Student: The binder covers a stretch of the target's strands, the loops beside them and one face of a helix. The target is a bacterial YchJ-like middle NTF2-like domain-containing protein, and the binder is a 92-residue minibinder.

Target sequence: MDKFAKCPCDSKLLYQKCCKQYHEGALPARAEALMRSRYCAYALGLSEYIMATTHPEHPEFTADRPRWQKEIENFVKHTRFDRLKVLHSEDGQDTSTVKFTAYLRQADQDASFTETSTFEKVNGKWLYKSGVIKSDPVESA

Starting binder: SEMRRRVREYVEELKRFVRRHERELRKYGLEPEVDEGLGGHPDRLAFLLLRVARYVRNKEIRRFLKKIAKKLLREVADENPEIRRFLEDLER

Predicted complex (target, then binder):
Amino acid sequence: MDKFAKCPCDSKLLYQKCCKQYHEGALPARAEALMRSRYCAYALGLSEYIMATTHPEHPEFTADRPRWQKEIENFVKHTRFDRLKVLHSEDGQDTSTVKFTAYLRQADQDASFTETSTFEKVNGKWLYKSGVIKSDPVESA
Amino acid sequence: SEMRRRVREYVEELKRFVRRHERELRKYGLEPEVDEGLGGHPDRLAFLLLRVARYVRNKEIRRFLKKIAKKLLREVADENPEIRRFLEDLER
């Protein structure tokens, strides 16, 4: 990443002053910061960060790391990450939620969605545990 | 057209499946009534199904959603090179 590039998490900060610290090992203090850093990691193809910050109870979690990494890489290869809008964050002591809209395109088609994500703090580290998504139905002509 | 007929068949198969698993799939925004609006957009429906499959723990449901998504994408892949390339990677 160019050190003068804006962070893909849409915080309006440079990457160097935003998500880079988390990708290099700093622990996000809030679930929203984790969520932004994961969106950024997807945009940059940082598969190890995605796997390392995923809760063991998440449906995608698997010990087959090479296959999991390949699935992440294929997703990133075919996705354009345009914007991120955080709609709501609710911080709890050990469980937090973040509602956001990810503006994506896949194969030049709109793939945007809104998710309410649940995060759990495990041994001082926030992990992405689960999500509930809503895609607005496209009214057919 | 024959493509539209096949897409309608896949959408009806999906709707029956979603009704069988409504409780589990409703929390991911996949309901039978909503799917009818997406039937005119097989590419968008396919990407929604692939998205939902990433959140669902039940392996049978994940396999079914991926199967229908691939069928839908095959119907439009000849007209969209990006979808063709995506489908090729998905099927490897």

How should I read the outcomes?

Tutor: Structures and binding changes alike are computed, not measured. Each candidate carries substitutions in the binder and is compared with the parent, the best design so far.

Student: What happens with Asp43→Glu and Arg92→Gln? Asp43, in the binder's second helix, hydrogen-bonds to and rests against target Gln109, while Arg92, at the chain's end, has no lasting contact.

Tutor: The modelled interface improves, and this becomes the parent. Glu43 stays against Gln109, here without the hydrogen bond, Gln92 grazes target Lys70 and Asn74, and binder Glu82 settles against target Asp108. Neither substitution can be credited alone.

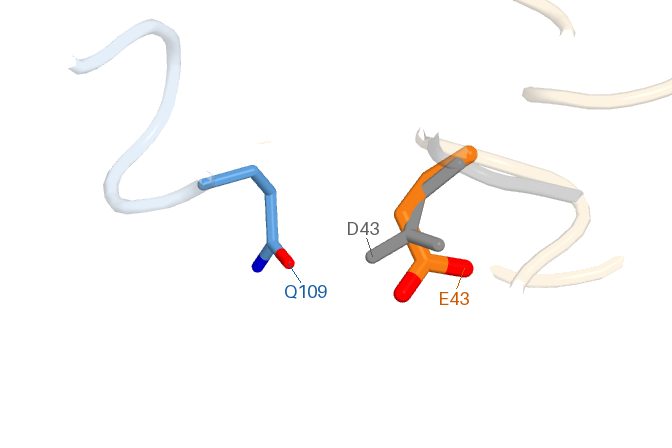
Asp43→Glu beside target Gln109, with the old side chain gray, the new one orange and the target's residues blue. Each close-up shows one of several predicted models, with close polar atoms joined by dashes; some don't hold up in repeat predictions, and the text doesn't count them.

Student: And Arg44→Ala? This second-helix arginine only brushes target Asp110.

Tutor: It is predicted to strengthen binding and is carried forward. Ala44 and binder His41 now lie against target Gln109, and binder Lys27 gains a backbone hydrogen bond to target Ile133, although binder Phe47 leaves Gln109 and a few other contacts lapse. A small side chain probably lets the helix sit closer to that loop.

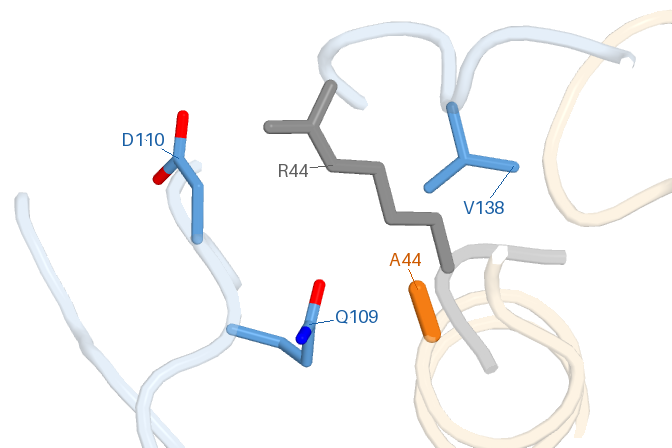
Arg44→Ala with target Gln109, Asp110 and Val138.

Student: Phe47, a turn further along, nestles against target Gln106 and Ala107. What does Phe47→Tyr do?

Tutor: The modelled interface deteriorates. Tyrosine touches the same residues, so the contacts offer no explanation. Its hydroxyl may be shielded from water without finding a partner.

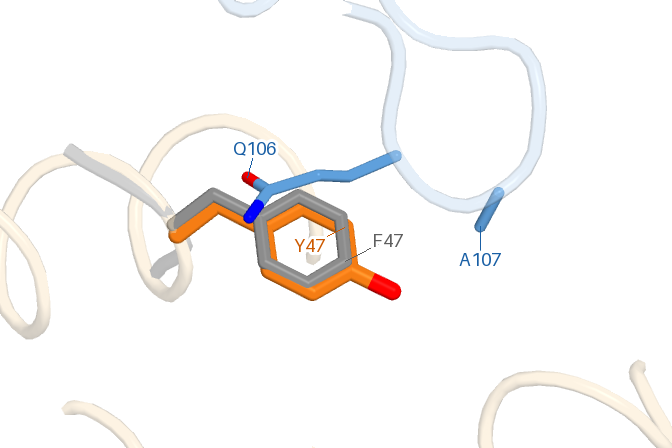
Phe47→Tyr with target Gln106 and Ala107.

Student: What about Arg54→Tyr with Arg85→His? Arg54, in the second helix, forms a salt bridge with target Glu60, and Arg85, in the fourth, skims target His78.

Tutor: Predicted binding weakens sharply. Tyr54 lies against target His58 and Glu60, and His85 still skims His78. Binder Arg62 picks up a salt bridge to Glu60, but the backbone bonds from binder Lys27 to target Ile133 and binder Arg51 to target Ala111 disappear. Losing the charge at 54 may contribute, though the pair cannot be separated.

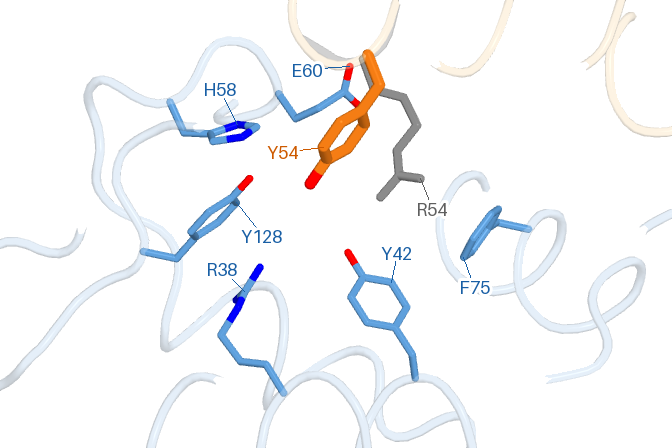
Arg54→Tyr with target residues including Tyr42, His58, Glu60 and Phe75.

Student: Ala46 is in the second helix and keeps no regular contact with the target. How does Ala46→Gly fare?

Tutor: It is predicted to weaken binding. Glycine makes no contact either. Binder Asp89 gains a backbone hydrogen bond with target Asn74, while binder His41 leaves target Gln109. Glycine favors helices less than alanine does, so it may loosen this one.

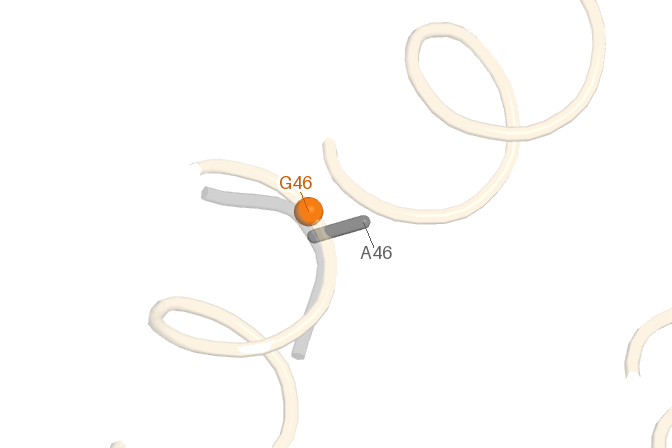
Ala46→Gly, with no target residue near enough to draw.

Student: What does Arg54→Ala do, at the arginine paired with target Glu60?

Tutor: The modelled interface deteriorates. Alanine still touches Glu60, but the salt bridge is gone, as is binder Lys27's bond to target Ile133. As a lone substitution, it suggests that arginine's charge and reach matter here.

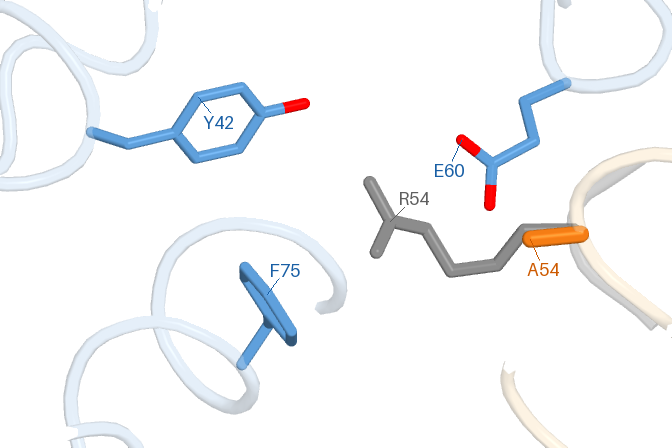
Arg54→Ala with target Tyr42, Glu60 and Phe75.

Student: Take Leu38→Gly with Arg51→Lys. Leu38 is in a loop, without stable target contact. Arg51, in the second helix, lies across target Phe113 and Ile133 and hydrogen-bonds to Ser135 and the Ala111 backbone.

Tutor: Binding is predicted to weaken. Lys51 keeps the packing but neither hydrogen bond, and Gly38 stays clear of the target. Binder His41 and Ala44 leave target Gln109, and the Lys27 bond goes too. Lysine's amine probably cannot bridge partners as arginine's broad guanidinium does, though the glycine may share the blame.

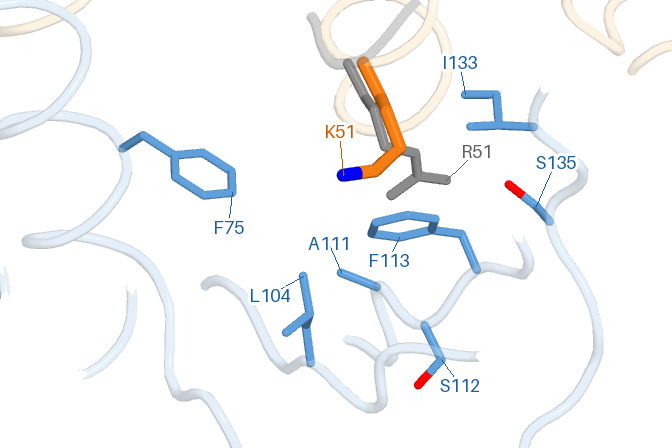
Arg51→Lys with target residues including Ala111, Phe113, Ile133 and Ser135.

Student: Asp35 is another loop residue with no settled target contact. What about Asp35→His?

Tutor: The modelled interface deteriorates. Histidine finds no partner, yet binder Lys27 loses target Ile133, and binder His41 and Ala44 lose target Gln109. The effect looks indirect, perhaps through the loop's shape.

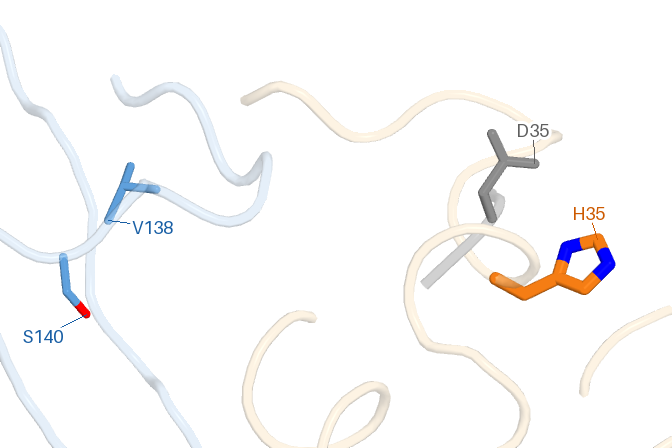
Asp35→His with target Val138 and Ser140.

Student: And Gly40→Phe with Arg51→Ile? Gly40 is a loop residue with no persistent contact, while Arg51 both packs and hydrogen-bonds on the target.

Tutor: Predicted binding falls steeply. Phe40 gains no contact, and Ile51 retains only target Phe113. Binder Tyr28 meets target Val132, but the Lys27 bond is lost. Isoleucine lacks arginine's length and polar tip, and phenylalanine may strain a loop shaped around glycine. Either could contribute.

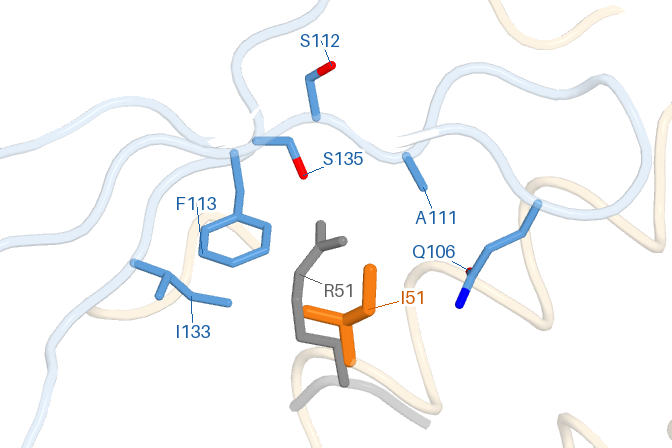
Arg51→Ile with target residues including Ala111, Phe113, Ile133 and Ser135.

Student: What does Arg51→Leu do by itself, where the arginine touches target Ala111, Phe113, Ile133 and Ser135?

Tutor: It is predicted to weaken binding. Leucine covers Phe113 and Ile133 but cannot form the side-chain hydrogen bonds, and the contacts of binder Lys27, His41 and Ala44 fall away. All the replacements tried here lose the bonds to Ala111 and Ser135, so packing alone seems insufficient.

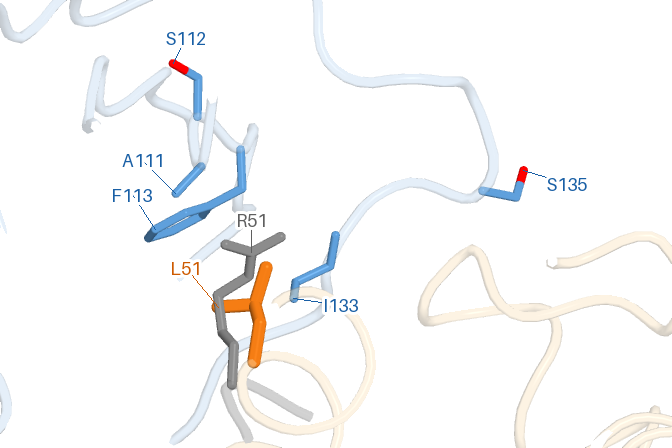
Arg51→Leu with target Ala111, Ser112, Phe113, Ile133 and Ser135.

Student: Tyr55, in the second helix, rests on target Glu115, Gly131 and Ile133 and hydrogen-bonds to Glu115. How does Tyr55→Phe compare?

Tutor: The modelled interface deteriorates. The ring keeps its neighbors, but the bond to Glu115 goes with the hydroxyl. That bond probably helps by satisfying a carboxylate the ring partly covers.

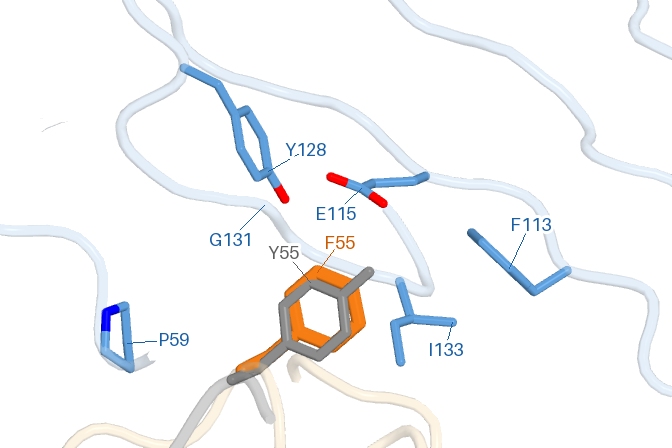
Tyr55→Phe with target residues including Glu115, Gly131 and Ile133.

Student: What about Lys27→Met with Arg54→Phe? Lys27, in the first helix, bonds backbone to backbone with target Ile133, and Arg54 pairs with target Glu60.

Tutor: Weaker binding is predicted. Met27 only grazes target Val132 and Ile133, and Phe54 lies against target His58 and Glu60. Binder Arg62 bridges to Glu60 and binder Arg57 meets target Pro59, apparently without compensating. The result fits a preference for arginine at 54, though methionine may also cost something.

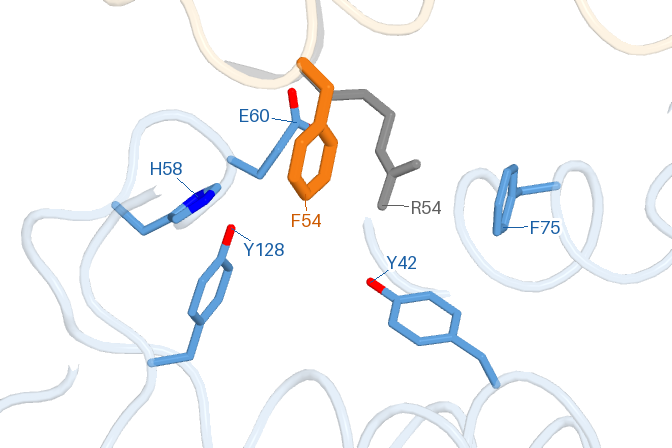
Arg54→Phe with target residues including Tyr42, His58, Glu60 and Phe75.

Student: Consider Glu36→Tyr with Glu43→Gln. Glu36, in a loop, has no steady partner on the target. In this parent, Glu43 both touches and hydrogen-bonds to target Gln109.

Tutor: The modelled interface deteriorates severely. The binder cannot be placed with confidence, so there are no reliable contacts to interpret. Both substitutions remove a negative charge, but the cause is unresolved.

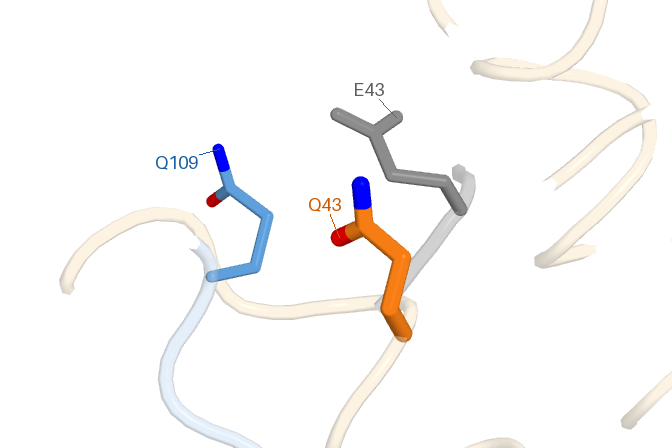
Glu43→Gln with target Gln109.

Student: And Leu48→Ile, where the second-helix leucine just reaches target Ser135?

Tutor: Predicted binding is essentially unchanged, and the parent stays. Isoleucine loses that faint contact, which suggests it contributes little.

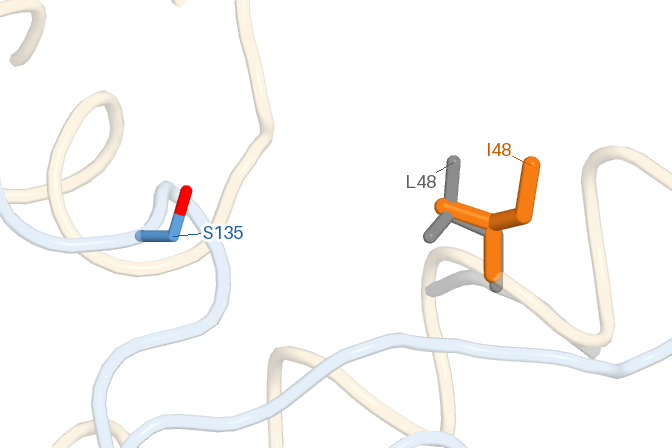
Leu48→Ile with target Ser135.

Student: Val56, in the loop after the second helix, lightly touches target Pro59. What does Val56→Trp do?

Tutor: It is predicted to weaken binding greatly. Tryptophan makes the same light contact. Binder Arg57 gains contacts with Pro59 and the target's His58 backbone, while the Lys27 bond is lost. That hardly explains so large a drop, though the bulky ring might disturb the binder's own packing.

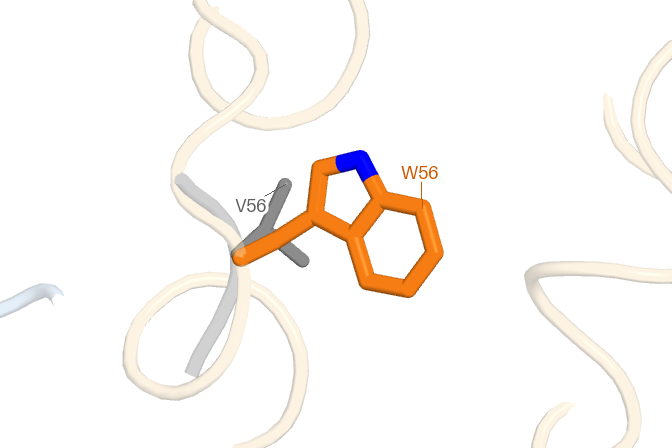
Val56→Trp, with no target residue close enough to show.

Student: Ile83, in the fourth helix, sits against target Ala107. How does Ile83→Val fare?

Tutor: The modelled interface improves, and this becomes the parent. Valine only brushes Ala107, while binder Arg57, across the interface, comes to rest on target Pro59. A shorter side chain may let the binder seat better, but the contacts do not establish that.

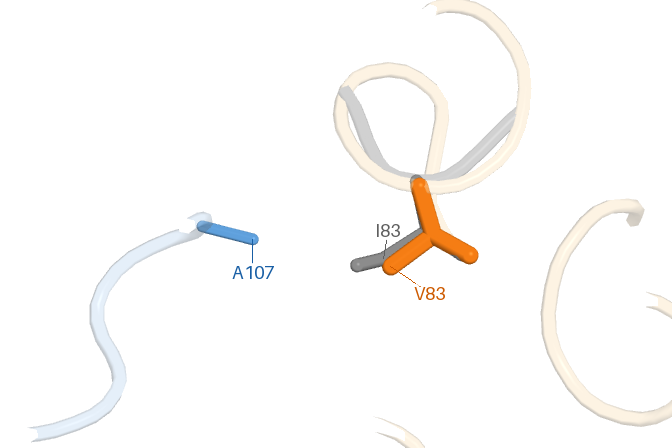
Ile83→Val with target Ala107.

Student: Which design comes out best overall?

Tutor: That last parent, carrying Asp43→Glu, Arg44→Ala, Ile83→Val and Arg92→Gln. Its interface is modelled with confidence, and it is predicted to bind much more strongly than the starting design.

Final binder: SEMRRRVREYVEELKRFVRRHERELRKYGLEPEVDEGLGGHPEALAFLLLRVARYVRNKEIRRFLKKIAKKLLREVADENPEVRRFLEDLEQ

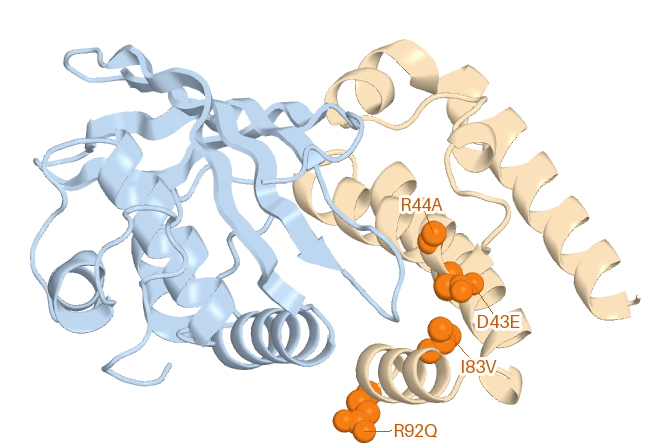
The final complex, with the target pale blue, the binder pale orange and side chains that differ from the start as orange spheres.

Student: So what does this target want from a binder?

Tutor: The predictions favor a second helix that combines packing with polar bonds. They favor arginine at 51, spanning target Phe113 and Ile133 to reach Ala111 and Ser135, arginine at 54 for target Glu60, and tyrosine at 55 for target Glu115. Along the target's loop from Gln106 to Gln109, they favor phenylalanine at 47, a small alanine at 44 and valine at 83. Glutamate at 43 and glutamine at 92 are supported only as a pair.

The final model also has binder backbone bonds from 27 and 29 to target Ile133, and binder Phe86 and Asp89 against the target helix bearing Lys77 and His78. Positions 29, 86 and 89 remain untested.

The predictions argue against removing the polar groups at 51, 54 and 55, adding a hydroxyl at 47, or placing glycine at 46, histidine at 35 or tryptophan at 56. Even a position that hardly touches the target can matter to the modelled interface.